# Mutating a minibinder against a CBS domain containing protein

The target is a CBS domain containing protein from Desulfovibrio sp. DV.

Target sequence: MDSSDVSGTMAGRPGKFLYDPALFSPLMPLRAERAVLCFSYFFSQTTPEAPMQIADIMRTTLIKVRPEAPVGHVLIWYGGMTHVFRNTYVVDHCDRLLGVVTIHTFLSTIVSTEITAQAKAGLLDGREELLDALRHNMAAISDTPVGDIMDSDYPFAHPEDLFVMANELIVERGIPAVPVIDPNGVLVGEISRRMILQFLVKNM

Starting binder: MVEVIVSLDDDSEVAKKLKKELKKFAKLQNKLSGKEALELFFYFQTGIIPPPLEDSKLMKEAVKSHKKIKKLQKKL

Backbone model:
């Protein structure tokens, strides 16, 4: 029950609900105690109000690929078809999340540290020399399975988690979005910093 | 296999046609190697049709589908 108490009232509304004469006592402990009391009060008196969960915000339509799919299949969507996605999710035959490939992963592979160092050193003078180096790297990875470059330690969340937990991961890990999995590990959604902000603006 | 997710808030007939064509392209693409897909990427950037593409029915169908997608996208 790590989420129950301290963070549950980060919203600042009334549940938010100020509540309780004990709040004026110097012996009454911190804000976390007050938040817990307010939550308990709401839960006991009415139909439970739905918490603001990840499921309320997340999108359920995603890019999913099998680990054996070649990188070239994914790259064409970024370059030629539609620009929608920041993360490519690698899933098994049951849609269970195996890993994530980000745009950063593709860029760091193609625009490698070696190319960057060579360019800074003036060793790739001219447009064609740089383009040739980049094309070589793209060709070299085009038949590589995406499972070979995926991040299998990428953070995830669950649909019933409070949305603030996804925001915490986004901020602390410096990532733009968090995959959402069910208890069996099946990928069911994605929640991003943009979706969180849009949700807040639309519902405040 | 790449599953295409079309996130369109537009229910217009153009958006519906676009979603259908994107799914068609994804099916065609899944029959291509990674190298063939990369050659399509370069064609989309340059407009120069590579010789293997002229001889491949599958590649020609993928190019045709891409042209239709771009036309539909302009109408949005």
């Amino acid at each position: 029950m790590d989420s129950s108490d301290v963070s549950g009232t980060m919203a600042g509304r009334p549940g938010k609900f100020l509540y309780d004469p004990a709040l004026f006592s110097p012996l009454m402990p911190l804000r976390a105690e007050r938040a817990v009391l307010c939550f308990s009060y709401f839960f006991s008196q009415t139909t439970p109000e739905a918490p603001m969960q990840i499921a309320d915000i997340m999108r359920t339509t995603l890019i999913k690929v099998r680990p054996e799919a070649p990188v070239g299949h994914v790259l064409i969507w970024y370059g030629g078809m539609t620009h929608v996605f920041r993360n490519t999710y690698v899933v098994d035959h049951c849609d269970r999340l195996l890993g994530v490939v980000t745009i950063h992963t593709f860029l760091s592979t193609i625009v490698s540290t070696e190319i960057t160092a060579q360019a800074k050193a003036g060793l790739l003078d001219g447009r064609e020399e740089l383009l040739d180096a980049l094309r070589h790297n793209m060709a070299a990875i085009s038949d590589t399975p995406v499972g070979d470059i995926m991040d299998s330690d990428y953070p995830f969340a669950h649909p019933e988690d409070l949305f603030v937990m996804a925001n915490e991961l986004i901020v602390e890990r410096g990532i733009p979005a968090v995959p959402v999995i069910d208890p069996n590990g099946v990928l069911v959604g994605e929640i991003s910093r943009r979706m969180i902000l849009q949700f807040l603006v639309k519902n405040m | 296999m790449v599953e295409v997710i079309v996130s369109l808030d537009d229910d217009s007939e153009v958006a519906k046609k676009l979603k259908k064509e994107l799914k068609k392209f994804a099916k065609l693409q899944n029959k291509l190697s990674g190298k063939e897909a990369l050659e399509l990427f370069f064609y989309f950037q340059t407009g120069i049709i590579p010789p293997p593409l002229e001889d491949s029915k599958l590649m020609k169908e993928a190019v045709k589908s891409h042209k239709k997608i771009k036309k539909l996208q302009k109408k949005l």

All structures and binding outcomes here were computationally predicted, not measured.

## Trial 1: Asn30Ser + Lys35Asp + Gln73Ile

Binder Asn30 grazed target His73, Lys35 hydrogen-bonded through its backbone to target Asp143, and Gln73 bonded to the target's Met81 backbone. The mutations were predicted to be unfavorable, and the starting design stayed. No reliable complex emerged. Aspartate might have repelled target Asp143, and isoleucine lacks glutamine's hydrogen-bonding group.

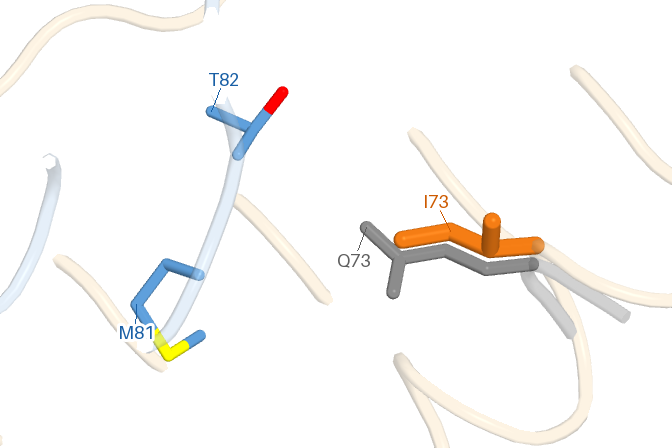
Gln73Ile overlaid on the earlier pose by target Met81 and Thr82, with the old side chain gray, the new orange and target residues blue. Throughout, dashed lines are the polar contacts of just the one model drawn; the description keeps to bonds found in a majority of the models.

## Trial 2: Leu22Pro + Lys70Arg

Binder Leu22, in the first helix, rested against target Trp77, while Lys70 brushed target Gly80. The predicted outcome was a loss of affinity, and the pair was dropped. The binder's placement became uncertain, perhaps because proline disrupted the helix facing that tryptophan.

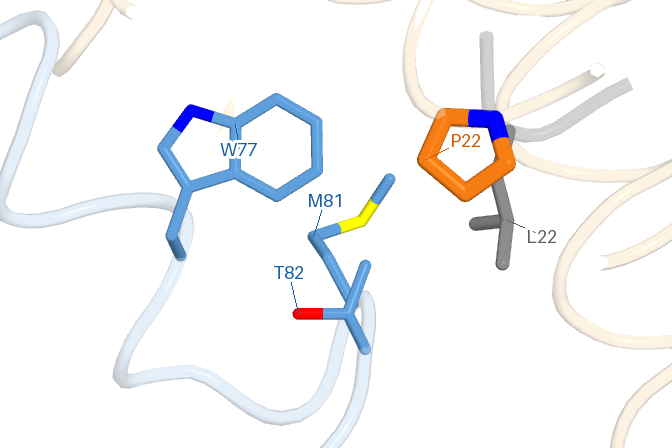
Leu22Pro with target Trp77, Met81 and Thr82.

## Trial 3: Met1Gln + Ser33Thr

Both binder residues made only glancing contacts, Met1 around target Arg66 and Ser33 with target His73 and Asp143. The pair produced tighter predicted binding and became the best design so far.

Gln1 formed a backbone-to-backbone hydrogen bond with target Arg66, while Thr33 remained peripheral. Binder Ser7 and Gln73 gained bonds to target Thr61 and Gly80, respectively. These additions may have outweighed some lost packing along the binder's second helix.

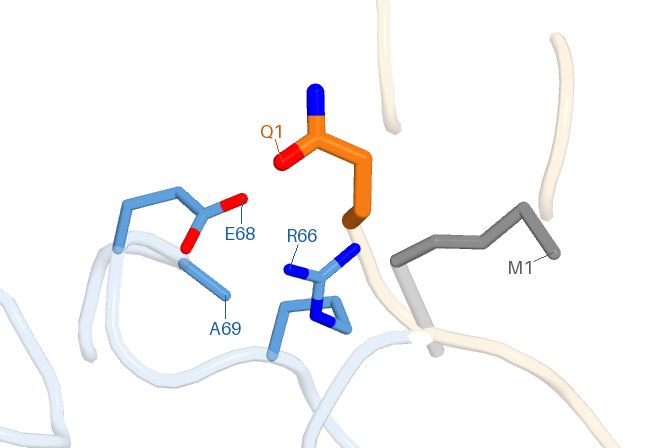
Met1Gln with target Arg66, Glu68 and Ala69.

## Trial 4: Val6Asp + Lys35Ala + Gln45Leu

Binder Val6 had no stable target contact, Lys35 lay against target Asp143, and Gln45 skimmed target Gly79. The changes seemed to hurt predicted binding and were discarded.

Ala35 kept the backbone bond to target Asp143 but lost the packing, and neither Asp6 nor Leu45 engaged the target. Aspartate suits strands poorly, so it may have unsettled the binder's own.

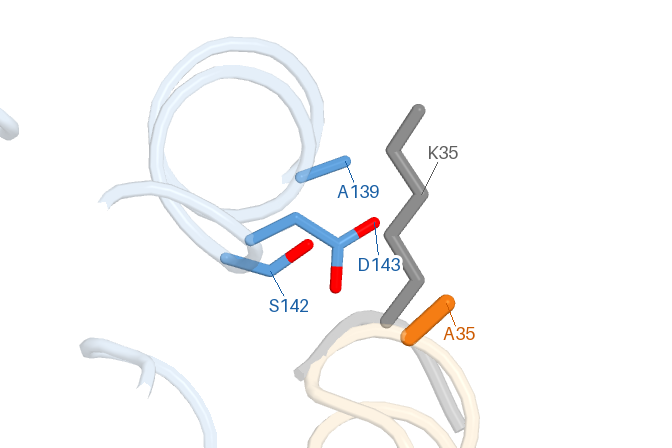
Lys35Ala with target Ala139, Ser142 and Asp143.

## Trial 5: Leu32Arg + Lys35Asn

Binder Leu32 and Lys35 used their backbones to bond to target His73 and Asp143, respectively. Predicted binding was about the same, so the best design so far stood. Both bonds survived, and Asn35 added one to target Ser142. Backbone contacts can tolerate different side chains, which probably explains the indifference.

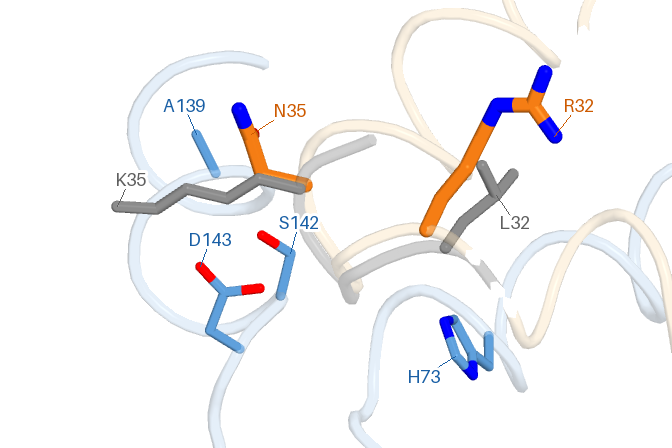
Lys35Asn and Leu32Arg with target His73, Ala139, Ser142 and Asp143.

## Trial 6: Leu38Ala + Phe42Gly

In the binder's second helix, Leu38 nestled against target Met138, Ala139 and Ser142, and Phe42 against target Arg135 and Met138. The pair was strongly unfavorable in the prediction and was rejected.

Ala38 only grazed the target, and Gly42 lost steady contact. Removing both large hydrophobic side chains probably uncovered this patch, and glycine may also have loosened the helix.

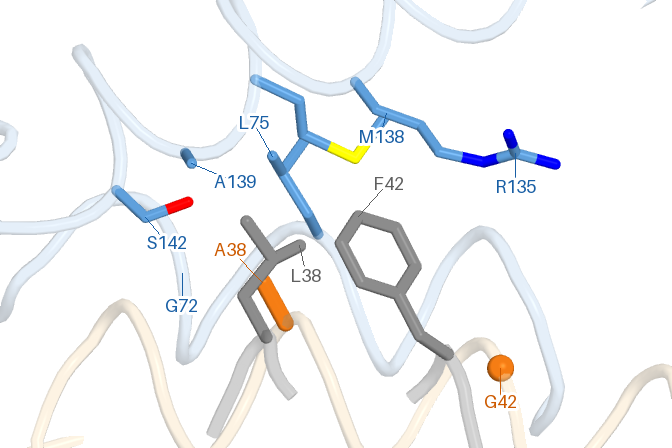
Leu38Ala and Phe42Gly with target Arg135, Met138, Ala139 and Ser142.

## Trial 7: Leu8Lys + Lys35Arg + Leu38Glu

Binder Leu8 had no consistent partner, Lys35 met target Asp143, and Leu38 covered the patch around target Met138. A large loss of affinity was predicted, and nothing was kept. There was no dependable pose to inspect, but placing glutamate's charge on a largely nonpolar surface was a plausible cause.

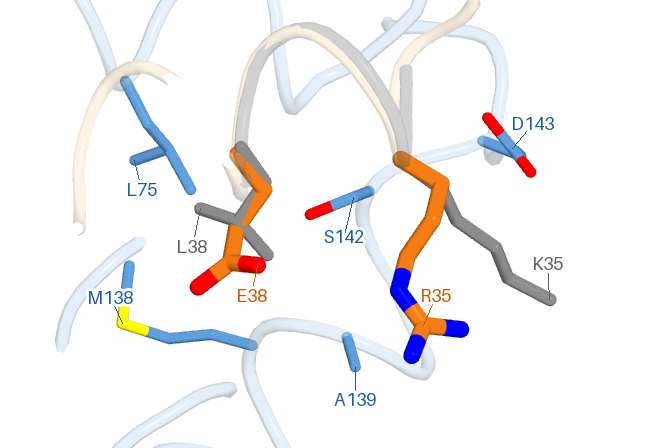
Leu38Glu and Lys35Arg with target Leu75, Met138, Ala139, Ser142 and Asp143.

## Trial 8: Gln1Arg + Gln73Leu

Binder Gln1 paired with the backbone of target Arg66, and Gln73 bonded to the backbones of target Gly80 and Met81. The variant gave much looser predicted binding and was dropped.

No trustworthy complex formed. Arg1 may have repelled target Arg66, while Leu73, like isoleucine earlier, offered no polar group to the target backbone.

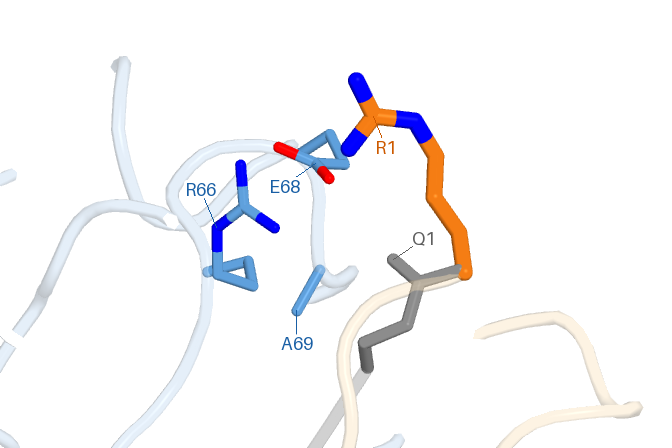
Gln1Arg overlaid on the earlier pose by target Arg66, Glu68 and Ala69.

## Trial 9: Val2Arg + Phe42Tyr

Binder Val2 sat against target Val65, His73 and Trp77, and Phe42 against target Arg135 and Met138. The changes appeared to hurt modelled binding and were not retained.

Arg2 lay instead along target Glu68, Ala69 and Pro70, and the binder's strand shifted its contacts. Tyr42 kept target Arg135 but lost Met138. Both more polar replacements may have sacrificed useful hydrophobic packing.

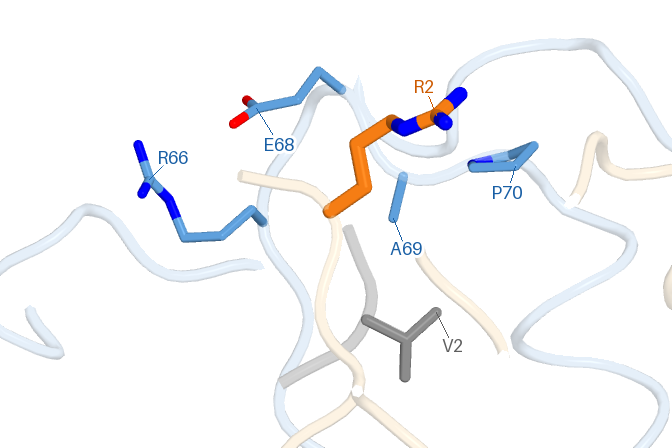
Val2Arg with target Arg66, Glu68, Ala69 and Pro70, the old binder overlaid on the new pose.

## Trial 10: Glu3Asp + Leu32Tyr + Ile69Phe

Binder Glu3 paired with target Lys64's backbone, near the like-charged target Asp95. Binder Leu32 bonded to target His73, and Ile69 brushed target Met81. Predicted binding was reduced, and the mutations were dropped.

Asp3 paired with target Arg66 instead, Tyr32 kept its backbone bond, and Phe69 pressed against target Gly80 and Met81. Binder Phe25 and Ala26 lost packing on target Met81 and Trp77, respectively, but these mixed changes did not clearly explain the result.

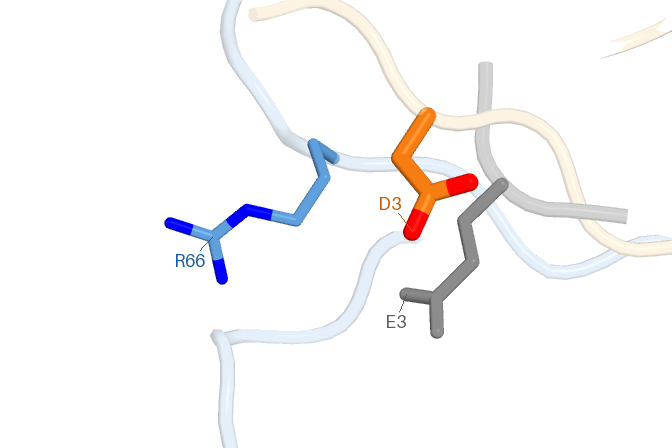
Glu3Asp with target Arg66, the old binder overlaid on the new pose.

## Trial 11: Lys35Arg + Phe41Tyr

Binder Lys35 contacted target Asp143, and Phe41 lay against target Ile76 and Gly79. The pair had essentially no predicted effect and was not adopted.

Arg35 preserved the backbone bond and reached target Ala139, while Tyr41 still covered target Ile76. This tolerance suggested that Lys35Arg was not the main problem in trial 7.

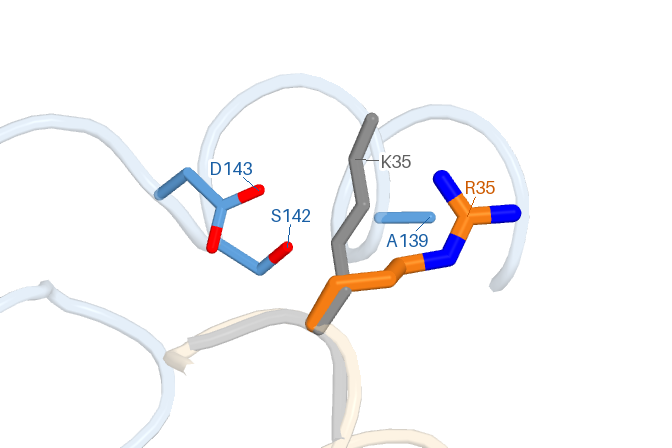
Lys35Arg with target Ala139, Ser142 and Asp143.

## Trial 12: Gln29Ile + Lys70Tyr

Binder Gln29 fitted among target His73, Ile76 and Trp77, its side chain hydrogen-bonding to the His73 backbone and to Trp77. Binder Lys70 grazed target Gly80. Affinity was predicted to fall, so neither mutation was kept.

Ile29 still touched target His73 and Ile76 but lost both side-chain bonds and the Trp77 contact, while Tyr70 remained marginal. The site apparently valued glutamine's polar tip.

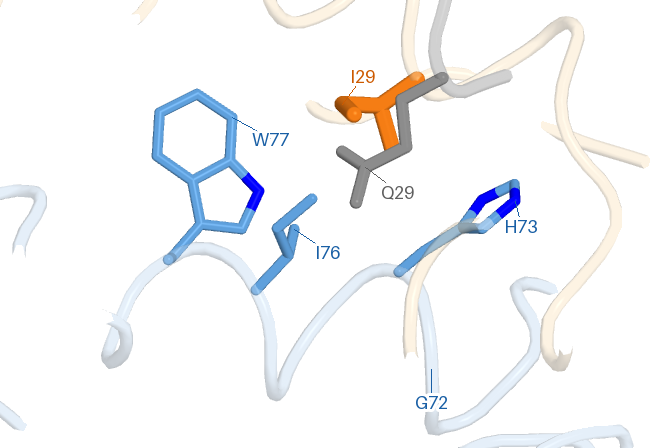
Gln29Ile with target Gly72, His73, Ile76 and Trp77.

## Trial 13: Glu3Ala + Phe25Gln

Binder Glu3 paired with target Lys64, and Phe25 lay across target Ile76 and Met81. The mutations produced much looser predicted binding and were rejected. The binder found no convincing position. Losing the aromatic ring probably cost more than removing the charge near target Asp95 could repay.

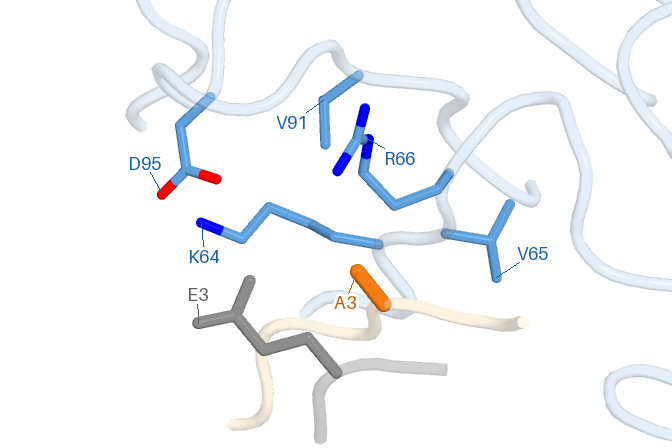
Glu3Ala overlaid on the earlier pose by target Lys64, Val65, Arg66, Val91 and Asp95.

## Trial 14: Glu3Ala + Phe25Ser + Phe42Trp

Binder Glu3 and Phe25 had the contacts just described, and Phe42 met target Arg135 and Met138. The combination seemed to hurt predicted binding and was discarded.

The binder docked differently: Ala3 touched target Phe24 and Ser25 lost steady contact, although Trp42 kept both partners. Binder Phe25 again looked like an anchor, though Glu3Ala accompanied both of its replacements.

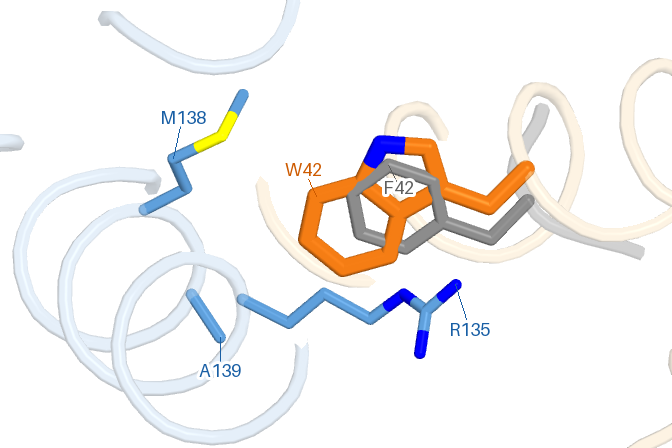
Phe42Trp with target Arg135, Met138 and Ala139, the old binder overlaid on the new pose.

## Trial 15: Ser7Tyr + Gln29Trp

Binder Ser7 bonded through its backbone to target Thr61, and Gln29 sat between target His73 and Trp77. Predicted binding dropped sharply, and the pair was set aside. No credible pose remained. Either bulky ring could have crowded the interface, particularly tryptophan in glutamine's close-fitting site.

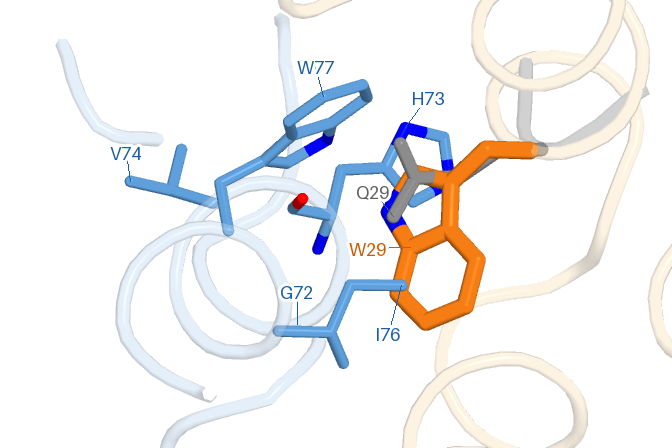
Gln29Trp overlaid on the earlier pose by target Gly72, His73, Val74, Ile76 and Trp77.

## Trial 16: Ile5Leu + Leu22Tyr + Ser56Pro

Binder Ile5 leaned on target Lys64, Leu22 touched target Trp77 and Met81, and Ser56 had no lasting target contact. The set was predicted to be favorable and became the best design so far.

Leu5 paired with target Lys64's backbone, and Pro56 stayed off the interface. Tyr22 preserved leucine's contacts and added hydrogen bonds to target Thr82 and the Met81 backbone. A hydroxyl-tipped ring plausibly suited this nonpolar patch with a polar rim, though its contribution was not isolated.

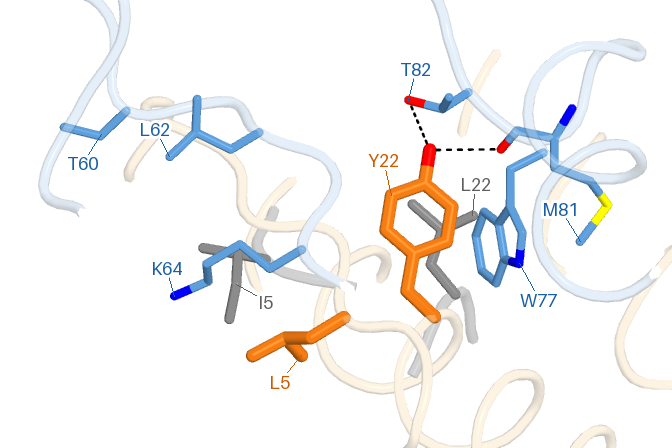
Leu22Tyr and Ile5Leu with target Leu62, Lys64, Trp77, Met81 and Thr82.

## Trial 17: Ser7Asn + Gln73Glu

Binder Ser7 now bonded to the backbones of target Thr60 and Leu62, and Gln73 to those of target Gly80 and Met81. The predicted outcome was a gain of affinity, and both mutations were kept.

Asn7 retained the backbone pairing with target Leu62 and bonded to both the backbone and side chain of target Thr60. Glu73 traded its hydrogen bonds for packing against target Met81 and Thr82, so those bonds were apparently dispensable. Binder Tyr22 lost its bond to target Met81, while Leu8 reached target His83. A better-secured strand may have explained the gain.

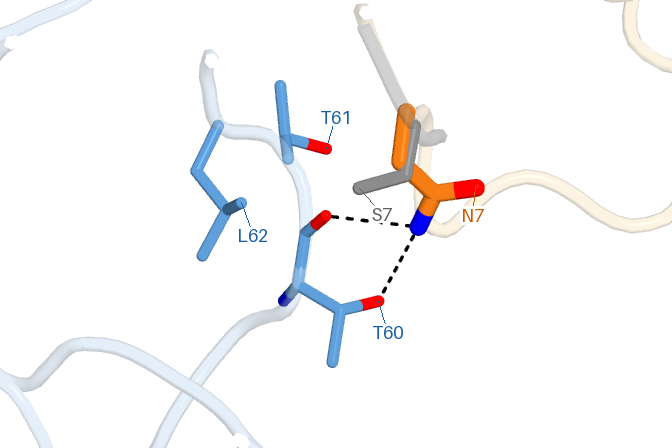
Ser7Asn with target Thr60, Thr61 and Leu62.

## The final design

The best design overall carried Met1Gln + Ile5Leu + Ser7Asn + Leu22Tyr + Ser33Thr + Ser56Pro + Gln73Glu. It was predicted to bind far better than the start, with a confidently modelled interface.

Final binder: QVEVLVNLDDDSEVAKKLKKEYKKFAKLQNKLTGKEALELFFYFQTGIIPPPLEDPKLMKEAVKSHKKIKKLEKKL

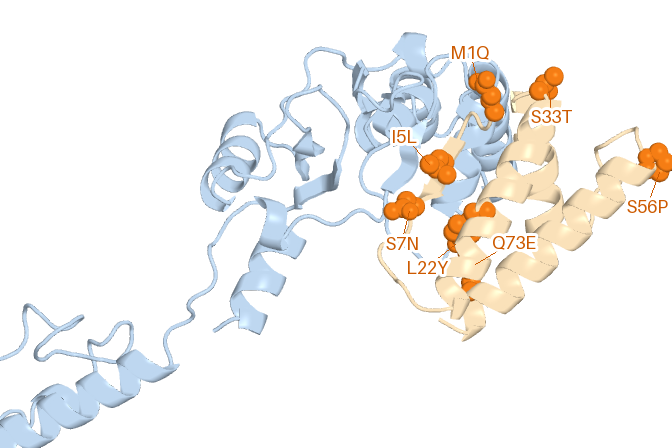
The final complex, with the target pale blue, the binder pale orange and side chains differing from the start as orange spheres.

## What this target wants from a binder

The predictions favor a binder strand that pairs with the target backbone at Leu62, Lys64 and Arg66. In the final model, binder Val4 and Val6 covered target Trp77, Asn7 bonded to target Thr60, and Asp9 formed a salt bridge with target Arg59.

Against the target's His73, Ile76, Trp77 and Met81, they favor binder Tyr22 and Phe25 for packing and Gln29 for hydrogen bonding. Around target Met138, they favor large hydrophobic side chains such as binder Leu38 and Phe42. Binder positions 32 and 35 bonded through their backbones and tolerated some substitution, while position 73 fared best with glutamine or glutamate.

Since mutations always came in groups, the warnings are inferences. The predictions argue against proline at binder position 22, isoleucine or tryptophan at 29, purely hydrophobic side chains at 73, and small or polar replacements for the packing residues at 25, 38 and 42.